Our target is a bacterial protein, annotated as containing a transcription activator effector binding domain. The site on it brings together a helical face with exposed hydrophobic residues, several strands and a long loop that mixes acidic and greasy side chains.

The target sequence is: MEFEKYTKKSFVLLGMEGSVHGDPIIILKLWKYANLRHERIEQYIIRNEEGKIDGVWGAKSDFSYSFKPWENNHTEGIYLAGVECVEDAEPPRGWDKWIMPGYEYIKVECVEDDNLFNEMTFNEAMQYFDENSIEVIASVQEYTDLKTRKNYLLFPIKELKD

The binder is a nanobody, and it starts as: QVQLVETGGGSVQAGDSLTLSCAASERTFGVRIVGWYRQVPGKEREPVAALFRSDGSINYADSVEGRFTISRDNAKNTMYLRMSSLKPEDTAVYYCAALRFSFSPDDYDYWGQGTQVTVSS

Predicted structure:
């Protein structure tokens, strides 16, 4: 398991949001709709020099949109299936806009092995943080790098000041 | 490319149990969720059960909660769906799926070819 510090200033996501109450199956629907309807936000999406999207976000916030850790042992909160967009993006009907706070994260690559069904990264990372007195101060974010197709968890450890 | 192959479908009577298997041919990058869907002719595919790779959480559709269970055998790269107390309304083609999160029209989820489950009264 590889840990990397990663600093990102406040940024904007557009995406499909839904409430999760210990039943994450709604997340499947959010990604399905985002994938089917992304043409409606194409003008806002930030693209690299090759004209491609660098990555996509499974963003999480508490129910008050304060980005506190998810409740009930990290099982309840609001999820947004989204992509980074320009600051002044205007979400069309059915899309939601989140302004993500700036954080320093610990970025953890999700385990990639020959087994498609492996799922240990979150628990191992949280155990390591507990054993090393590392405090996660806000909701954990999911990120997929579309160039490498690697999945990451981003654990906020410090809020950035302007 | 990953191939997903479902096995274990068949015809059973109401109240019976059946276990479906989903074998994956190779790993892929970008998969966040693996799970089971089902489809009745003339209706859209619906999610039945999902395993979230980031934290290992498992969720079930309300219609199958308490009757269906996902399990897996990491050594065989295989996911299972154990279906108990089967009802005629569980009759469908069952699909194994591996879902990627993408905003690209060229990126697709991986789906098996499906296996028929028929439950008689």
């Amino acid at each position: 398991m590889e840990f990397e510090k990663y600093t990102k200033k406040s940024f904007v996501l557009l995406g499909m949001e839904g409430s999760v109450h210990g039943d994450p199956i709604i997340i499947l629907k959010l990604w399905k709709y985002a994938n089917l309807r992304h043409e409606r936000i194409e003008q806002y999406i930030i693209r690299n020099e090759e004209g491609k999207i660098d990555g996509v976000w499974g963003a999480k916030s508490d129910f008050s949109y304060s980005f506190k850790p998810w409740e009930n042992n990290h099982t309840e909160g609001i999820y947004l299936a989204g992509v980074e967009c320009v600051e002044d993006a205007e979400p069309p009907r059915g899309w939601d806009k989140w302004i993500m706070p700036g954080y320093e994260y610990i970025k953890v690559e999700c385990v990639e092995d020959d087994n498609l069904f492996n799922e240990m990264t979150f628990n191992e990372a949280m155990q390591y943080f507990d054993e090393n007195s590392i405090e996660v101060i806000a909701s954990v974010q999911e990120y997929t790098d579309l160039k490498t197709r690697k999945n990451y968890l981003l654990f906020p450890i410090k809020e950035l000041k302007d | 490319q990953v191939q997903l192959v479902e096995t274990g479908g068949g015809s059973v009577q109401a109240g019976d149990s059946l276990t479906l298997s989903c074998a994956a041919s190779e790993r892929t990058f970008g998969v966040r969720i693996v799970g089971w869907y089902r489809q009745v002719p003339g209706k859209e595919r619906e999610p039945v059960a999902a395993l979230f790779r980031s934290d290992g959480s498992i969720n079930y559709a309300d219609s199958v909660e308490g009757r269906f269970t996902i399990s897996r055998d990491n050594a065989k790269n295989t996911m299972y769906l154990r279906m108990s107390s089967l009802k005629p309304e569980d009759t469908a083609v069952y699909y194994c799926a591996a879902l990627r999160f993408s905003f690209s029209p060229d990126d697709y989820d991986y789906w098996g070819q499906g296996t028929q489950v028929t439950v008689s009264s």

Residues are numbered sequentially along each chain, without an antibody numbering scheme. Every structure and every verdict on binding here is computed, not measured. Each round makes one or more swaps in the incumbent, our best design so far, and is compared with it.

## Round 1: R27N, R53H and S54H

We begin with R27N in CDR1, plus R53H and S54H in CDR2. Computed binding goes down sharply. In the starting design, binder R27 and R53 hydrogen-bond to the backbone of target E112 and L116, respectively, while binder S54 pairs backbone to backbone with target F122. The variant has no reliable pose, so we cannot see which contacts give way or which swap is responsible.

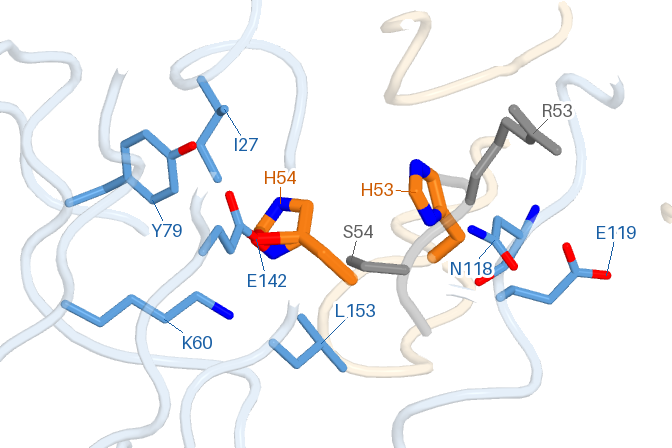
S54H and R53H are shown with target N118, E119 and L153, with old side chains gray, new ones orange and target residues blue. Here and below, any dashes link polar atoms that lie close in one sampled model; a bond that most other predictions lack is treated as absent in the text.

## Round 2: R53V

R53V on its own is predicted to weaken binding. The binder's arginine lies against target L116 and hydrogen-bonds to its backbone. Valine is short and has no side-chain donor, so it probably cannot hold the loop that way, though the model is too uncertain to show it. We keep the arginine.

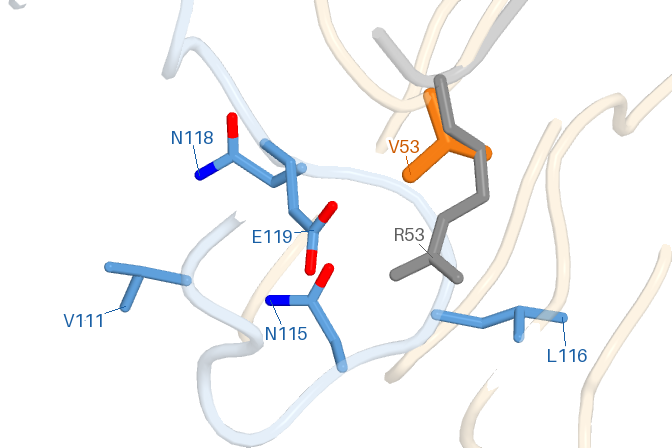
R53V is shown with target N115, L116 and N118.

## Round 3: R32K

With R32K in CDR1, computed binding stays about level. Binder R32 forms a salt bridge with target E142 and hydrogen-bonds to T144, N151 and the backbone of Y143. Lysine keeps only the bond to T144. That this costs so little suggests that a long, positive side chain matters more than the exact network. The incumbent stays.

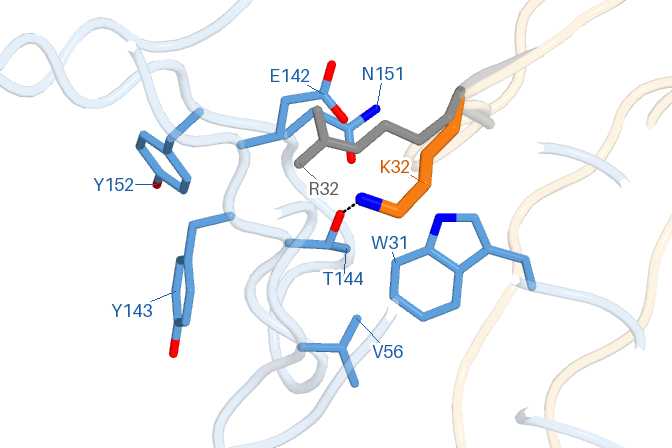
R32K is shown with target E142, Y143, T144 and N151.

## Round 4: I33R, S54A and R100L

I33R, S54A and R100L, one in each CDR, come out far behind in the prediction. Binder I33 rests on target L28, S54 contacts L153, and R100 sits near the like charge of R149. Removing that repulsion might help, while putting arginine against a leucine might hurt. With no trustworthy pose, we cannot separate these effects.

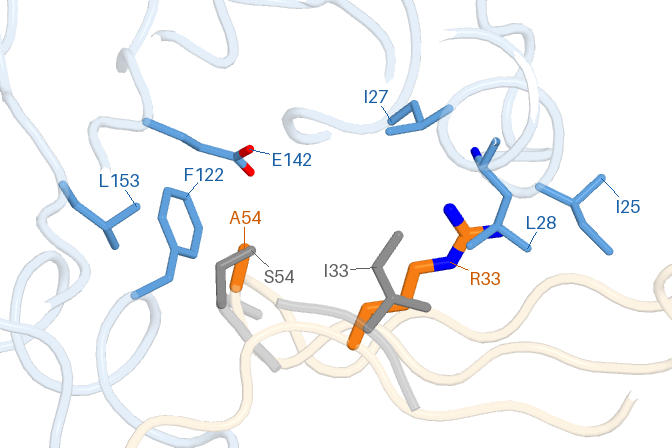
S54A and I33R, laid onto the earlier design's pose, are shown with target L28, F122 and L153.

## Round 5: R32L

Back in CDR1, R32L is strongly disfavored by the calculation. Leucine offers neither charge nor side-chain hydrogen bonds to target E142, T144 and N151, and the model finds no convincing placement for the binder. Since lysine is tolerated, we can infer that this polar patch needs more than hydrophobic bulk.

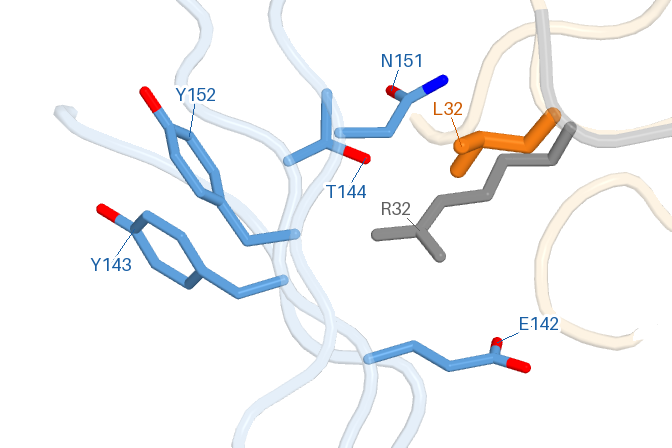
R32L is shown with target E142, T144 and N151.

## Round 6: G30A, S57T and D107N

When we combine G30A in CDR1, S57T in CDR2 and D107N in CDR3, the modelled interaction gets weaker. Target R149 has a backbone hydrogen bond with binder G30 and a salt bridge with binder D107, whereas binder S57 has no lasting contact. Two swaps could therefore disturb the grip on R149, but the new pose is too doubtful to confirm that. We are still on the starting design.

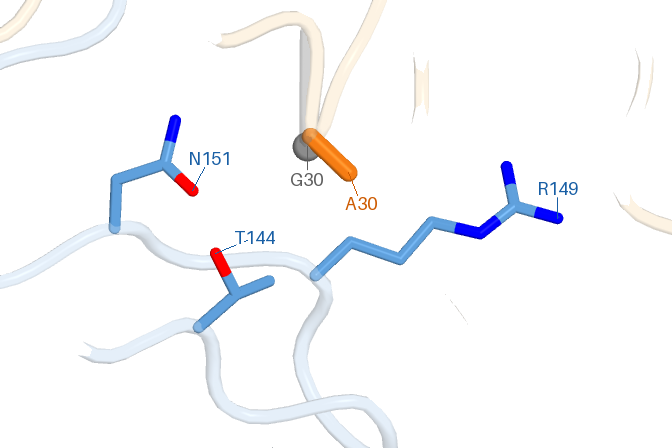
G30A is shown with target T144, R149 and N151.

## Round 7: L99F

L99F, in CDR3, is predicted to strengthen binding. Both side chains lean on target L28, and the larger ring may cover it more fully. Elsewhere, the binder's framework residue N74 shifts a hydrogen bond from target N115 to N118. Binder R32 also loses its salt bridge with target E142, so that pairing looks dispensable. F99 goes into the incumbent.

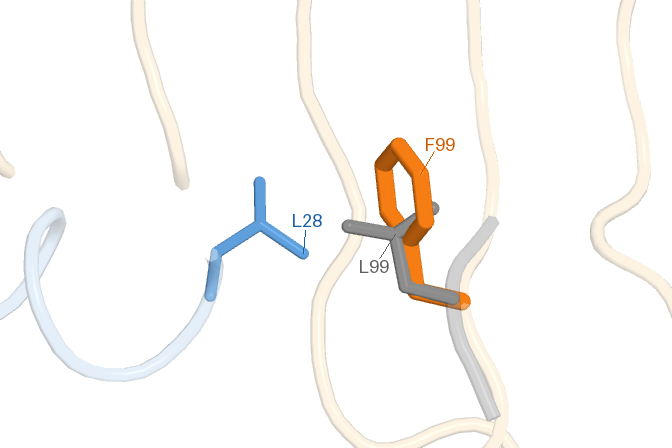
L99F is shown with target L28.

## Round 8: G30E, S57E and F103I

Next come G30E, S57E and F103I, spanning all three CDRs, and computed binding drops steeply. Binder F103 nestles among target W31, A34, H38, V56, G82 and V83, a pocket that isoleucine may fill poorly. But we also replace the glycine beside target R149 and add a charge near target P24. No dependable pose emerges, so the blame stays unassigned.

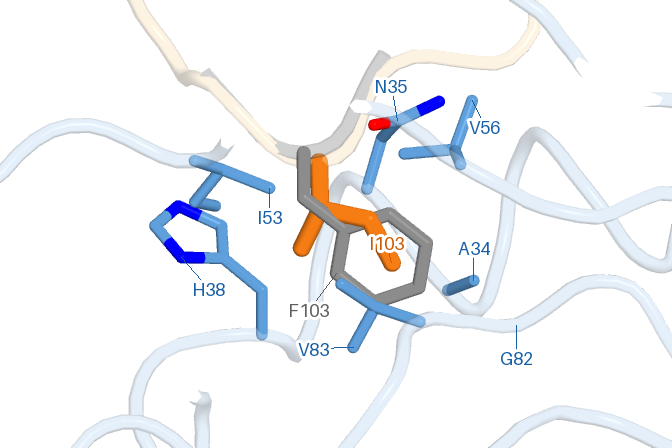
F103I is shown with target A34, H38, V56, G82 and V83.

## Round 9: R32Y

R32Y puts an aromatic ring in CDR1, and the modelled interaction gets much weaker. In the incumbent, binder R32 hydrogen-bonds to target T144 and N151 and to the backbone of Y143 and Y152. Tyrosine can donate a hydrogen bond, but it is stiff and neutral, and the binder's placement becomes uncertain. Taken with lysine and leucine, this points to a need for flexible reach and positive charge.

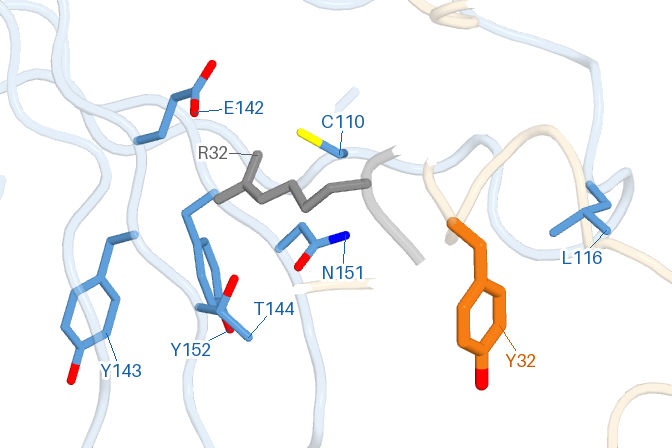
R32Y, laid onto the earlier design's pose, is shown with target E142, T144, N151 and Y152.

## Round 10: Y108F

Y108F, in CDR3, comes out ahead in the prediction. The binder's tyrosine makes no persistent contact, whereas phenylalanine settles against target L28, W31, K32 and N35. Without a hydroxyl to keep solvated, the ring can presumably lie more easily on this helix. Binder G30 also gains a backbone hydrogen bond to target N151, while binder R27 leaves target D113. We carry F108 forward.

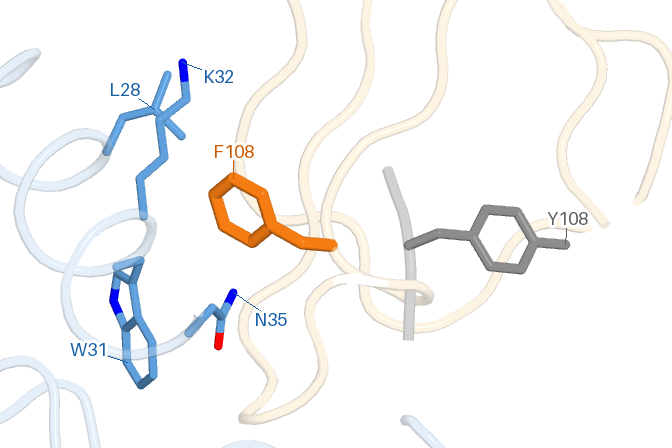
Y108F is shown with target L28, W31, K32 and N35.

## Round 11: G30N, V34M and R53V

G30N and V34M in CDR1, together with R53V in CDR2, are predicted to weaken binding greatly. Binder N30 lacks the glycine's backbone bonds to target R149 and N151, and M34 only grazes L116 and F117, where valine fits snugly. Binder V53 touches target N118 but gives up arginine's bonds to the loop backbone. R53V is already unfavorable alone, and the other swaps may add to the loss.

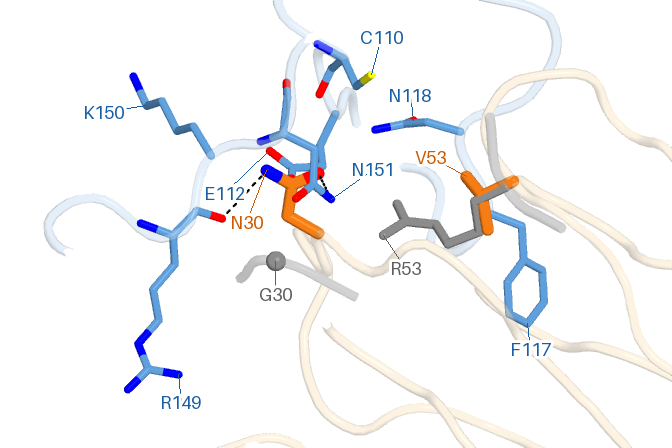
R53V and G30N are shown with target N118, R149 and N151.

## Round 12: F52M, I58R and F101Y

F52M and I58R in CDR2, with F101Y in CDR3, send computed binding up by a wide margin. Binder M52 stays on target P24, and R58 merely brushes G22 and P24. Binder Y101 keeps the ring's contacts with target I27 and W31 and adds hydrogen bonds to Y79 and E142. A hydroxyl with partners waiting is an attractive explanation, but no variant isolates it. Binder I33 also gains contact with target P24 and I27, and binder S54 forms a backbone bond with target T121. All three swaps join the incumbent.

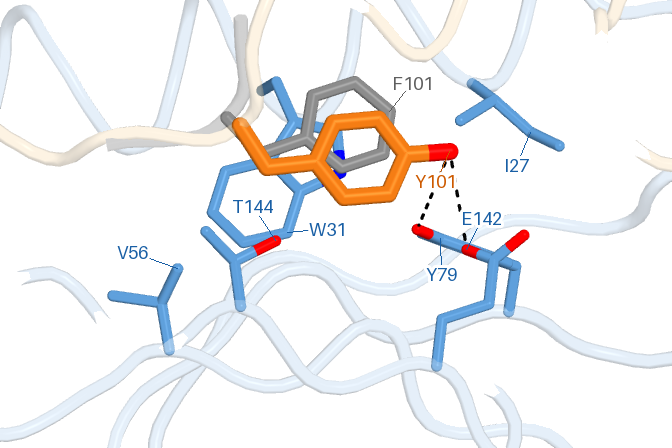
F101Y is shown with target I27, W31, Y79 and E142.

## Round 13: R32S, M52S and R58I

Now we try R32S in CDR1, with M52S and R58I in CDR2. The variant falls far behind in the prediction. Binder S32 keeps only a hydrogen bond to target N151, S52 still meets P24, and I58 remains peripheral. Although unchanged, binder Y101 loses its bonds to target Y79 and E142. Shortening residue 32 is a plausible cause, given the earlier swaps there, but the others may contribute.

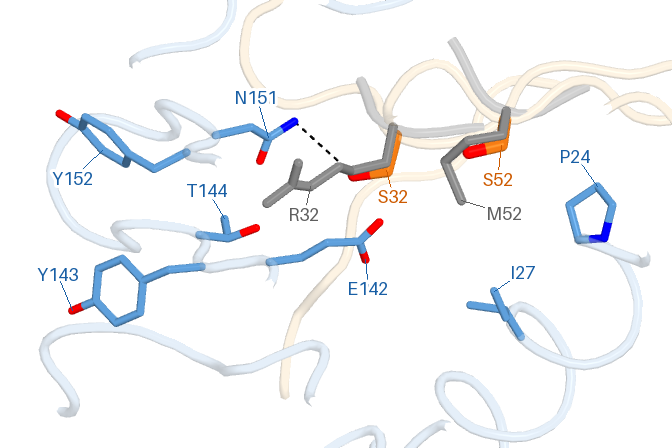
R32S and M52S are shown with target P24, E142, T144 and N151.

## Round 14: L51K, R53L and G56K

L51K, R53L and G56K, all in CDR2, are disfavored by the calculation. Binder K51 gains a salt bridge with target E119, while K56 hardly reaches the target. Binder L53 trades arginine's bonds to the backbone of target N115 and L116 for contact with F117 and a backbone bond to E119. Binder A24 and F29 lose their hold on target F117 and E112. The new contacts apparently do not repay the old ones, and the incumbent stands.

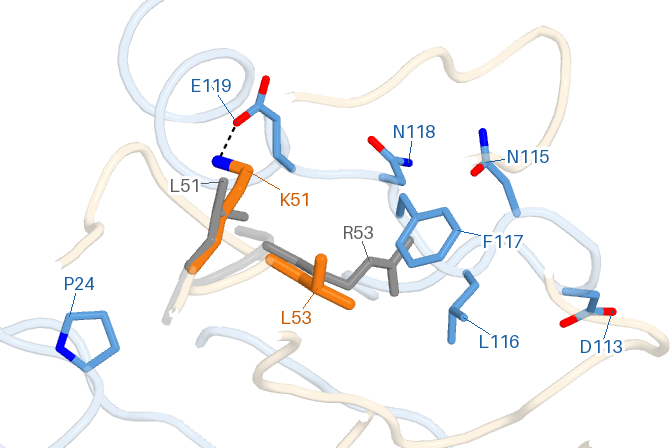
R53L and L51K are shown with target N115, L116, F117 and E119.

## Round 15: I33V, R58K and D107N

With I33V, R58K and D107N, one per CDR, the modelled interaction weakens considerably. Binder V33 keeps target L28 but no longer reaches P24 or I27. Binder K58 stays at the edge, like the arginine, and N107 loses the salt bridge with target R149. The swaps look conservative, yet together they remove hydrophobic contact and a charge pair, and either loss could matter.

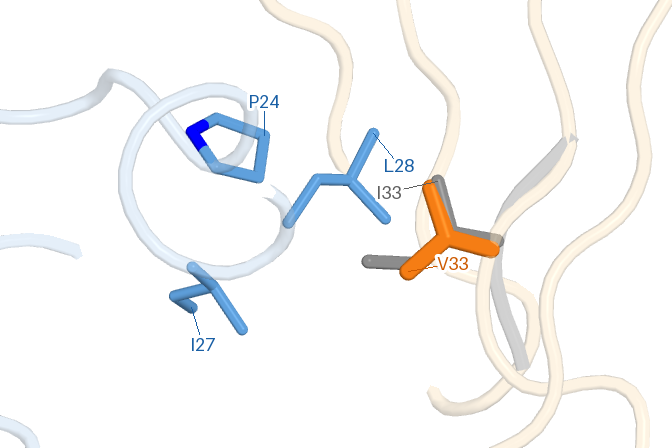
I33V is shown with target P24, I27 and L28.

## Round 16: S104N

S104N, in CDR3, leaves predicted binding essentially unchanged. The binder's serine only skims target N35, while the asparagine variant makes a backbone hydrogen bond to it. Binder P105 gains contact with N35 too, but binder D107 loses its packing against target R149. These changes may simply cancel, and we keep the serine.

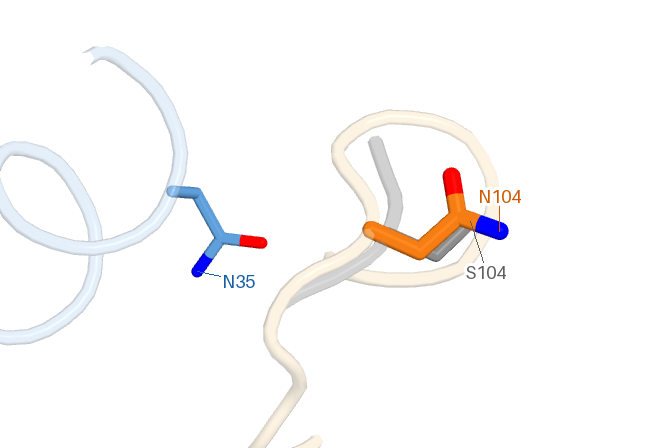
S104N is shown with target N35.

## What the target wants

The best design is the one from round 12, carrying F52M, I58R, L99F, F101Y and Y108F. It has a confidently modelled interface and comes out far ahead of the start in the prediction.

Its sequence is: QVQLVETGGGSVQAGDSLTLSCAASERTFGVRIVGWYRQVPGKEREPVAALMRSDGSRNYADSVEGRFTISRDNAKNTMYLRMSSLKPEDTAVYYCAAFRYSFSPDDFDYWGQGTQVTVSS

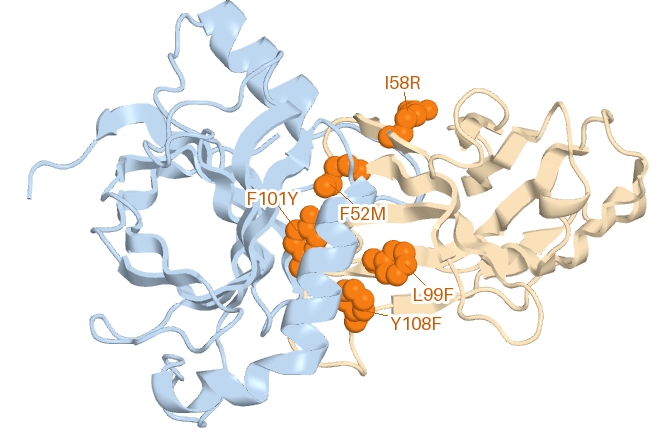
The final complex is shown with the target pale blue, the binder pale orange and the side chains that differ from the start as orange spheres.

The predictions favor hydrophobic cover for the target's helix around P24, I27, L28 and W31. Phenylalanine at binder positions 99 and 108 has the clearest support, since each is tested alone. Binder I33, M52, F103 and Y101 complete that surface, though their support comes from contacts and combined swaps. A ring hydroxyl seems to suit position 101, where it finds partners, while position 108 does better without one.

Facing the target's strands, the calculation favors arginine or lysine at binder position 32, and strongly disfavors leucine or tyrosine. Along the target's loop, it favors arginine at binder position 53, bonding to the backbone, while binder A24, V31, V34 and M79 surround target L116 and F117. Binder G30, S54 and D107 look worth keeping for their backbone bonds and charge pairing, although none is changed alone.

The predictions caution against removing the long, positive side chains at binder positions 32 and 53, against trimming hydrophobic contacts, and against assuming that an extra hydrogen bond or salt bridge is a gain when the surrounding contacts loosen.